# Reading a Nanobody Interface on a Thioredoxin-like Protein, One Change at a Time

The target is a thioredoxin domain-containing protein from Bacteria candidate phyla; the chain shown may be one domain of it. Proteins of this family typically use a pair of nearby cysteines for thiol-disulfide chemistry.

Target sequence: MNQLKSSAKIVRNETWIKAQEALVADNPLSKALKSGKPVVADFGRGTCVPCKMMEPLLKELQQEFAGKAAILILDVGEYATLSRQYGVRMIPTQIFFDSNGKELHRHEGFMSKENLIAQLKKMGVE

The binder is a nanobody, a single antibody domain that reaches its target mainly through three loops, CDR1, CDR2 and CDR3.

Starting binder sequence: QVQLQESGGGLVQAGGSLRLSCAASGITSSLGVMAWYRQTPGKQRERIAIIYSKNNTDYVDSVKGRFTISRDDAKNTMYLQMNSLIPEDTAVYYCNLIQPRGSRLESFWGRGTQVTVSS

Modelled complex:
Amino acid sequence: MNQLKSSAKIVRNETWIKAQEALVADNPLSKALKSGKPVVADFGRGTCVPCKMMEPLLKELQQEFAGKAAILILDVGEYATLSRQYGVRMIPTQIFFDSNGKELHRHEGFMSKENLIAQLKKMGVE
Amino acid sequence: QVQLQESGGGLVQAGGSLRLSCAASGITSSLGVMAWYRQTPGKQRERIAIIYSKNNTDYVDSVKGRFTISRDDAKNTMYLQMNSLIPEDTAVYYCNLIQPRGSRLESFWGRGTQVTVSS
């Protein structure tokens, strides 16, 4: 009898639990945090005026920092569990992570392109 | 100093049209987000239309299809084309500008222009 078949029956609950954990952990932020690059995660929503003002700025940064940092635009309606996991209490919120996935800084509210760049440079991103 | 000047209000019969303008002066950078609000006596101001850029607009349901917000960035001017007016559109109409300054947002208001729609 195959060892995998026995293990599957015995650990059915563990396999189900790990599949659920993988689905929760399988999101754009968790992928970016494993990339070895600094990450900026912007949590917002398309009906939020300051969030909509930031969107074009963040898209410009995605292009300017391609290969240097991951810039994510995350809708809190779409990623509700993730936003709660990171303690996002207002939008927009930007969370800055180093290349090891450690949170270094967060900012609540509108953040200008200049200040976003300044924070990235402070973290060693050119 | 940023200043906003509304114009184009007045008296019009139901079914008629008006075009409101809001000219912004004292702008030293790109013109920010602009919106039209309206207010009837005893009620709070209601945002009825907002324009983030030339092709990025939003409206409340009560004016969709009848009102069109637009902007001319070369003139720092926003417009509201109001068609198929009804007496319920009677209000003072206010221009609003949200201008970024660093990571701060500054909000500016005009004095308002009266629109009266007679039945």

Both chains are numbered sequentially from their first residue, so the binder numbers follow no antibody scheme. All structures and outcomes here are computed from modelled interfaces; none is measured in an experiment.

The site combines greasy and polar surface. Target helices supply Val49, Pro50, Lys52, Met53 and Asn115, a strand supplies His107, and loops supply Phe110, Met111 and Ser112. In the starting model, binder Val33 (CDR1) and Ile98 (CDR3) rest against target Met53. In CDR2, Ile50 covers Val49, Tyr52 lies over Val49 and Lys52, and Asn56 hydrogen-bonds to Lys52. In CDR3, Pro100 meets Met53 and Phe110, Leu105 fills the space between Pro50, Met53 and Phe110, and Ser103 hydrogen-bonds to Asn115 and to the backbone of Ser112.

Each candidate below is compared with the incumbent, the best design so far. The starting design is the first incumbent.

## 1. Candidate Ile98Val

Binder Ile98, in CDR3, packs against target Met53. The change trims it to a slightly smaller greasy residue. In terms of predicted binding, is the Ile98Val variant an improvement or a regression over the incumbent?

Prediction: A regression, and a large one. The model does not settle on a reliable placement, so no new contacts can be read. Valine is shorter than isoleucine and may fill the space beside Met53 less well. The incumbent stays.

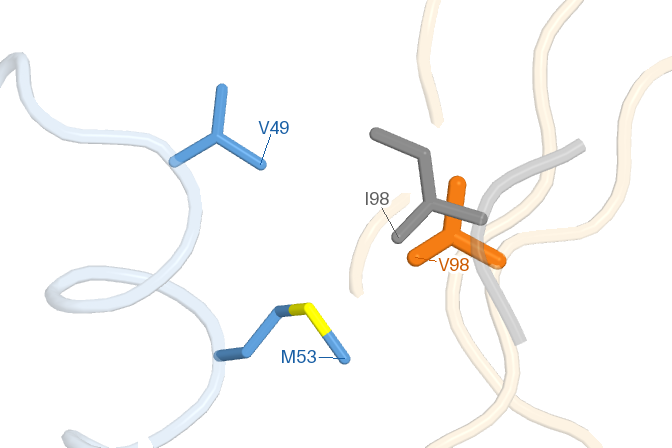
Close-up of Ile98Val with target residues Val49 and Met53; the old side chain is gray, the new one orange and the target blue. Here and below, any dashes link polar atoms that lie close in one sampled model; the discussion ignores those that don't recur across predictions.

## 2. Candidate Ile98Thr

The same binder residue, Ile98 against target Met53, now becomes threonine, which carries a hydroxyl. Is predicted binding better after Ile98Thr, or not?

Prediction: Not. It is worse. Thr98 makes only slight contact with Met53, and binder Ser103 loses its hydrogen bond to the backbone of Ser112. A smaller, more polar side chain is probably a poor partner for greasy Met53. The incumbent stays.

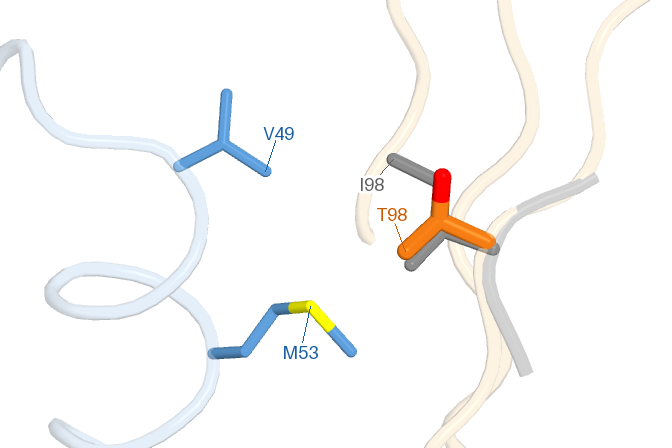
Close-up of Ile98Thr with target residues Val49 and Met53.

## 3. Candidate Ser103Thr

Binder Ser103, in CDR3, hydrogen-bonds to target Asn115 and to the backbone of Ser112. Threonine keeps the hydroxyl and adds a methyl group. Would you kindly say whether the Ser103Thr variant is a gain or a loss for predicted binding?

Prediction: Seemingly a loss, and a large one. No trustworthy arrangement emerges for Thr103. Since the hydroxyl is still present, the likelier problem is the added methyl, which branches the side chain right beside the backbone. Ser103 remains.

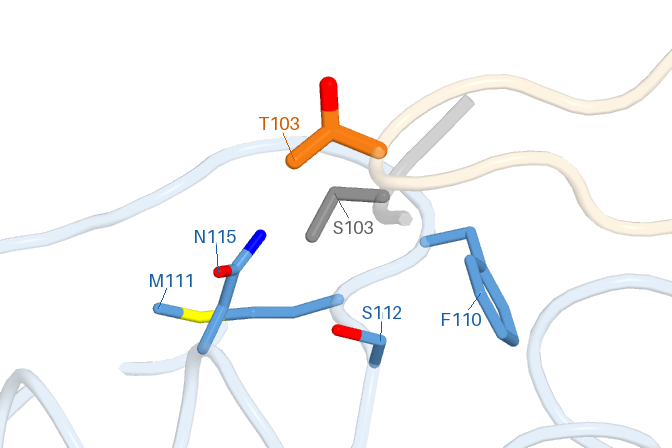
Close-up of Ser103Thr with target residues Phe110, Met111, Ser112 and Asn115.

## 4. Candidate Gly102Ser

Binder Gly102, next door in CDR3, only grazes target Phe110 and Ser112. The change gives it a small polar side chain. In terms of predicted binding, does Gly102Ser improve on the incumbent or fall behind it?

Prediction: It falls far behind. The modelled pose is too uncertain to show what Ser102 touches. Glycine allows backbone shapes that other residues find difficult, so the loop may depend on that freedom here. The incumbent is unchanged.

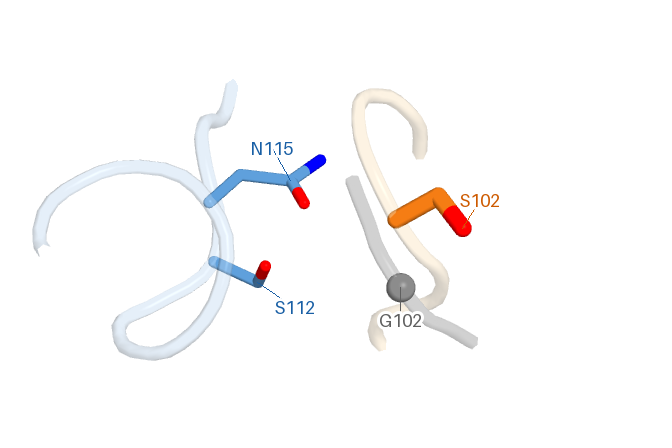
Close-up of Gly102Ser with target residues Ser112 and Asn115.

## 5. Candidate Ser103Asn with Leu105Ile

Two CDR3 residues change together. Binder Ser103 hydrogen-bonds to target Asn115 and the backbone of Ser112; binder Leu105 packs on Pro50, Met53 and Phe110. Is predicted binding better after Ser103Asn and Leu105Ile, or not?

Prediction: Better, yes. Asn103 hydrogen-bonds to target His107 and Asn115, and its side chain also bonds to the backbone of Ser112. It packs on His107, Met111 and Asn115 as well, while Ile105 keeps all three of the leucine's contacts. The longer polar side chain plausibly reaches more of this polar patch, but the pair alone cannot show how much each change contributes. Both are carried forward, and this design becomes the incumbent.

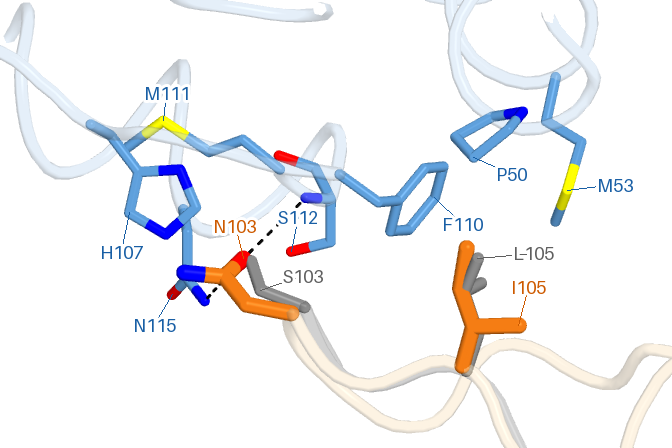
Close-up of Ser103Asn and Leu105Ile with target residues Pro50, Met53, His107, Phe110, Met111, Ser112 and Asn115.

## 6. Candidate Asn103Gly

Binder Asn103 now holds the contacts with target His107, Met111, Ser112 and Asn115 just described. Glycine removes its side chain. Would you say the Asn103Gly variant is a gain or a loss for predicted binding?

Prediction: Seemingly a heavy loss. The model offers no dependable pose. Glycine has no side chain with which to make the asparagine's hydrogen bonds, which probably accounts for much of the drop. Asn103 stays.

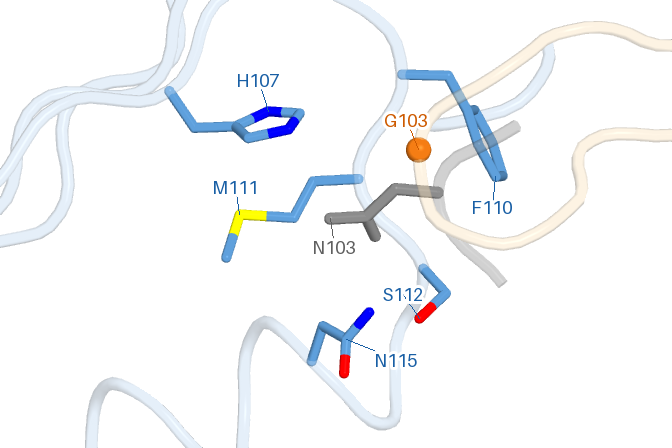
Close-up of Asn103Gly, laid onto the earlier design's pose, with target residues His107, Phe110, Met111, Ser112 and Asn115.

## 7. Candidate Ile98Leu with Pro100Phe

Binder Ile98 packs on target Met53, and binder Pro100 on Met53 and Phe110. One change reshapes a greasy side chain; the other replaces a compact ring with a large aromatic one. In terms of predicted binding, is the Ile98Leu and Pro100Phe variant an improvement or a regression?

Prediction: A regression, by a wide margin. Neither new residue has a placement worth interpreting. Phenylalanine's extra bulk may crowd the site, but the changes came together and the blame cannot be divided. The incumbent stays.

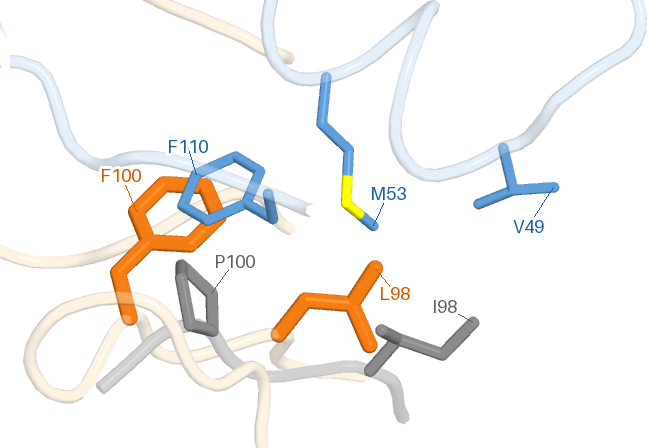
Close-up of Pro100Phe and Ile98Leu with target residues Val49, Met53 and Phe110.

## 8. Candidate Tyr52Val

Binder Tyr52, in CDR2, lies over target Val49 and Lys52. Valine is greasy too, but much smaller and without a ring. Is predicted binding better after Tyr52Val, or not?

Prediction: Not. It is far worse, and the interface is not modelled with confidence. Valine probably cannot cover the surface that the broad tyrosine ring covers. Tyr52 stays.

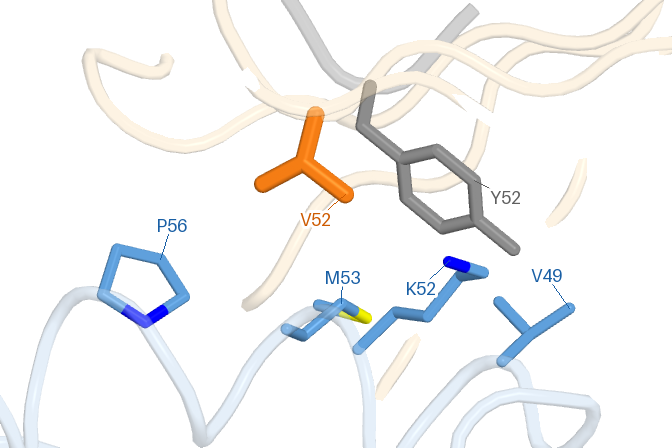
Close-up of Tyr52Val with target residues Val49, Lys52, Met53 and Pro56.

## 9. Candidate Tyr52Phe with Gly102Asn

Binder Tyr52 again starts on target Val49 and Lys52, and phenylalanine would keep its ring but drop the hydroxyl. Binder Gly102, which just brushes Phe110, Ser112 and Asn115, gains a polar side chain. Would this pair be a gain or a loss for predicted binding, in your view?

Prediction: Seemingly a loss, again a large one. The pose is unreliable for both residues. A side chain at 102 may strain the loop, as could be the case for Gly102Ser, but the lost hydroxyl at 52 cannot be ruled out. The incumbent stays.

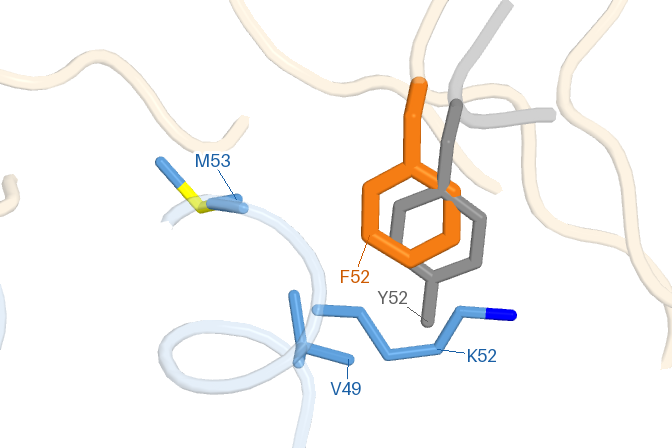
Close-up of Tyr52Phe with target residues Val49, Lys52 and Met53.

## 10. Candidate Asn103Tyr with Ile105Leu

Binder Asn103 bonds to target His107, Asn115 and the backbone of Ser112, and packs on Met111; binder Ile105 packs on Pro50, Met53 and Phe110. The first becomes a large aromatic residue, the second a leucine. In terms of predicted binding, does this variant move ahead of the incumbent or behind it?

Prediction: Well behind. No firm contacts can be assigned to either residue. Tyrosine is much bulkier than asparagine and may not fit the same space, though this pair alone cannot separate the two effects. Asn103 and Ile105 both stay.

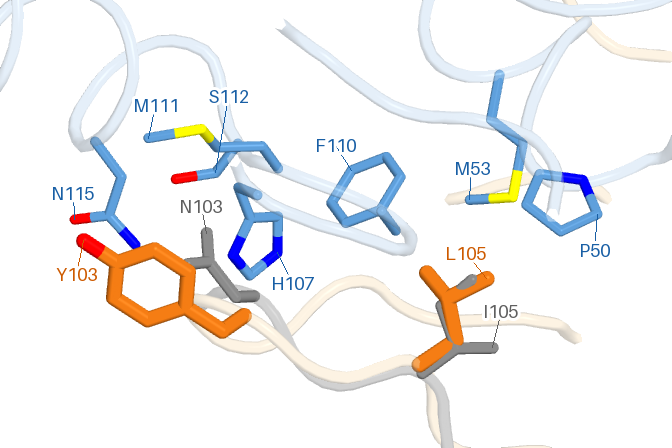
Close-up of Asn103Tyr and Ile105Leu with target residues Pro50, Met53, His107, Phe110, Met111, Ser112 and Asn115.

## 11. Candidate Asn56Thr with Pro100Lys

Binder Asn56, in CDR2, hydrogen-bonds to target Lys52. Binder Pro100 packs on Met53 and Phe110. The changes bring in a threonine and a positively charged lysine. Is predicted binding better after Asn56Thr and Pro100Lys, or not?

Prediction: Not. It is much worse, with no clear pose for either residue. A charged lysine is an unlikely match for greasy Met53 and Phe110, yet the effect of Asn56Thr remains hidden within the pair. The incumbent stays.

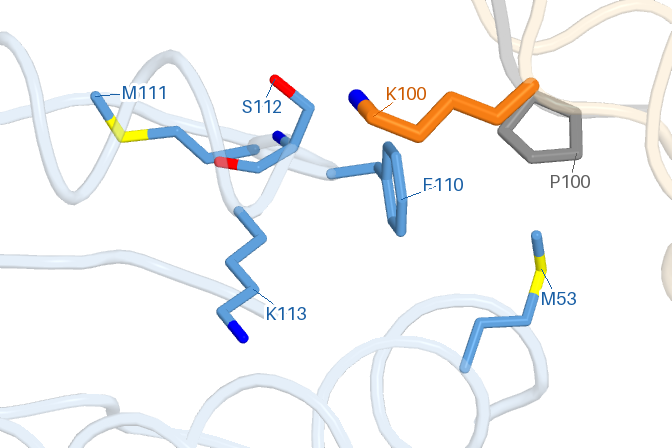
Close-up of Pro100Lys, laid onto the earlier design's pose, with target residues Met53, Phe110, Met111, Ser112 and Lys113.

## 12. Candidate Asn103Leu

Binder Asn103 is tested alone once more, with its bonds to target His107, Asn115 and the Ser112 backbone at stake. Leucine is similar in size but entirely greasy. Would you call the Asn103Leu variant a gain or a loss for predicted binding?

Prediction: Seemingly a large loss. The modelled interface is not dependable enough to list new contacts. Because leucine cannot hydrogen-bond through its side chain, the likely cause is lost polarity rather than lost size. Asn103 stays.

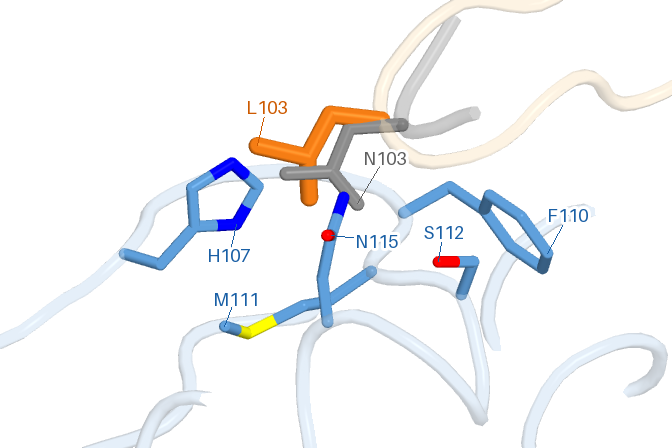
Close-up of Asn103Leu, laid onto the earlier design's pose, with target residues His107, Phe110, Met111, Ser112 and Asn115.

## 13. Candidate Pro100Tyr

Binder Pro100 packs on target Met53 and Phe110. Tyrosine offers a larger, aromatic surface. In terms of predicted binding, is the Pro100Tyr variant an improvement or a regression over the incumbent?

Prediction: A regression, a plain one. Tyr100 still packs on Met53 and Phe110, and adds Ser112. The contacts therefore do not explain the result; losing proline's rigidity in the loop is one possibility. Pro100 stays.

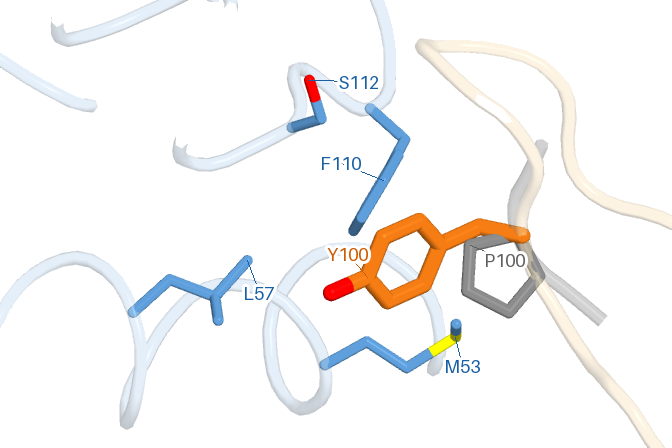
Close-up of Pro100Tyr with target residues Met53, Leu57, Phe110 and Ser112.

## 14. Candidate Ile105Leu

Binder Ile105 sits among target Pro50, Met53 and Phe110. This change, seen earlier only alongside Asn103Tyr, now stands alone. Is predicted binding better after Ile105Leu, or not?

Prediction: Better, yes. Leu105 packs on the same three residues. Elsewhere, binder Tyr52 now also packs on Met53, and binder Asp58 forms a salt bridge with Lys52. Leucine's different branching may suit the pocket better, though how it leads to the CDR2 gains is not evident. The result also makes Asn103Tyr the likelier culprit in the earlier pair. The new incumbent carries Asn103 and Leu105.

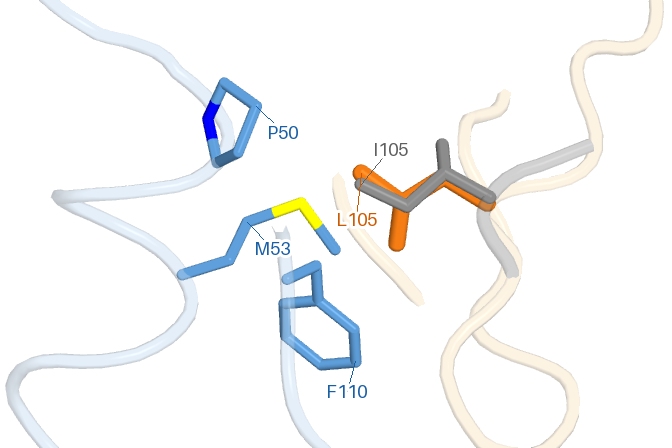
Close-up of Ile105Leu with target residues Pro50, Met53 and Phe110.

## 15. Candidate Gly102His

Binder Gly102 barely meets target Phe110, Ser112 and Asn115. Histidine adds a sizeable ring. Would you kindly judge whether the Gly102His variant is a gain or a loss for predicted binding?

Prediction: Seemingly a loss, and a large one. The backbone of His102 does hydrogen-bond with Ser112, but neighbouring Asn103 loses its packing on Met111 and its bond to the Ser112 backbone. The bulkier residue probably shifts the loop and disturbs Asn103. Gly102 stays.

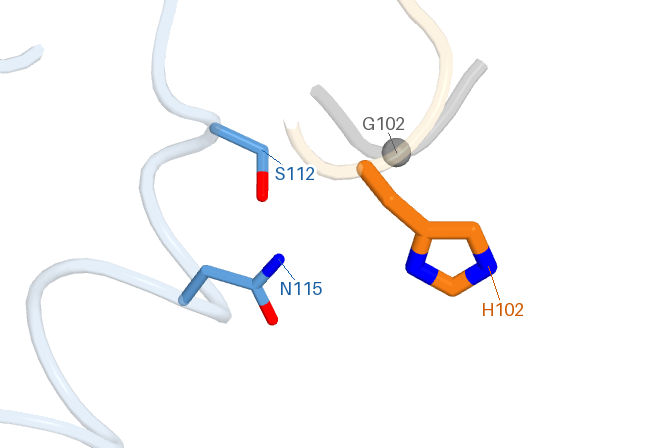
Close-up of Gly102His with target residues Ser112 and Asn115.

## 16. Candidate Val33Ile

Binder Val33, in CDR1, packs on target Met53. Isoleucine is greasy as well, and slightly larger. In terms of predicted binding, is the Val33Ile variant ahead of the incumbent or behind?

Prediction: Far behind. Ile33 still packs on Met53, but binder Ile50 loses Val49, Tyr52 loses Met53, and Asp58 loses its salt bridge with Lys52. The extra bulk may push CDR2 away from the target. Val33 stays.

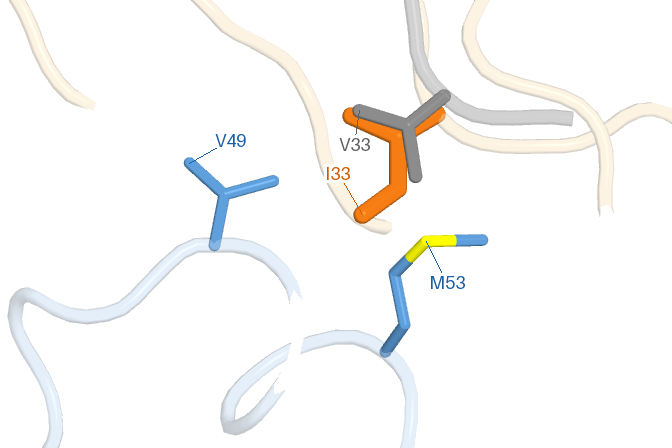
Close-up of Val33Ile with target residues Val49 and Met53.

## The best design and what the target wants

The best design is the incumbent from Ile105Leu, predicted to be far better than the start.

Final binder sequence: QVQLQESGGGLVQAGGSLRLSCAASGITSSLGVMAWYRQTPGKQRERIAIIYSKNNTDYVDSVKGRFTISRDDAKNTMYLQMNSLIPEDTAVYYCNLIQPRGNRLESFWGRGTQVTVSS

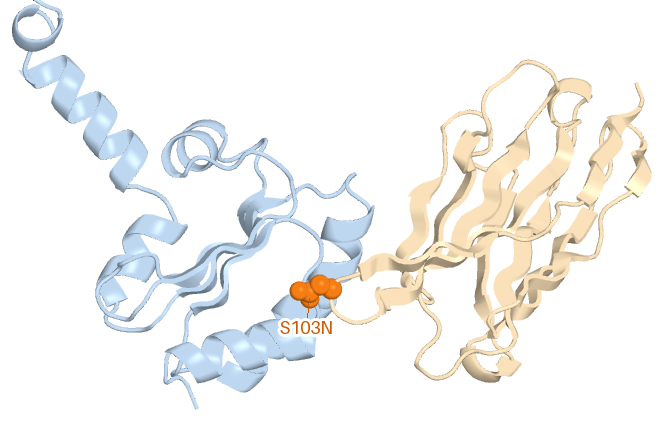
The whole final complex, with the target pale blue, the binder pale orange and the side chains that differ from the start as orange spheres.

Since residue 105 is leucine again, the final design differs from the start only by Ser103Asn, so the predicted gain over the start rests on that one change.

At the polar patch around Asn115 and Ser112, the predictions favor asparagine at binder position 103. Serine serves less well, while glycine, threonine and leucine each lose heavily on their own; tyrosine also fails, in a pair. Beside it, Gly102 is best left alone: serine and histidine each cost dearly, and asparagine sits in a losing pair.

Around target Met53, the predictions favor greasy side chains of exact size: isoleucine at 98, valine at 33 and, with Asn103 present, leucine rather than isoleucine at 105. Proline suits position 100; tyrosine is worse there, and phenylalanine and lysine appear only in failed pairs.

Over Val49 and Lys52, tyrosine at 52 looks important, since valine fails alone; whether its hydroxyl matters is unresolved. Asn56 and Asp58 offer Lys52 a hydrogen bond and a salt bridge, but neither position is tested on its own. The broad lesson is to match polar with polar and greasy with greasy, and to avoid added bulk where the loops already fit closely.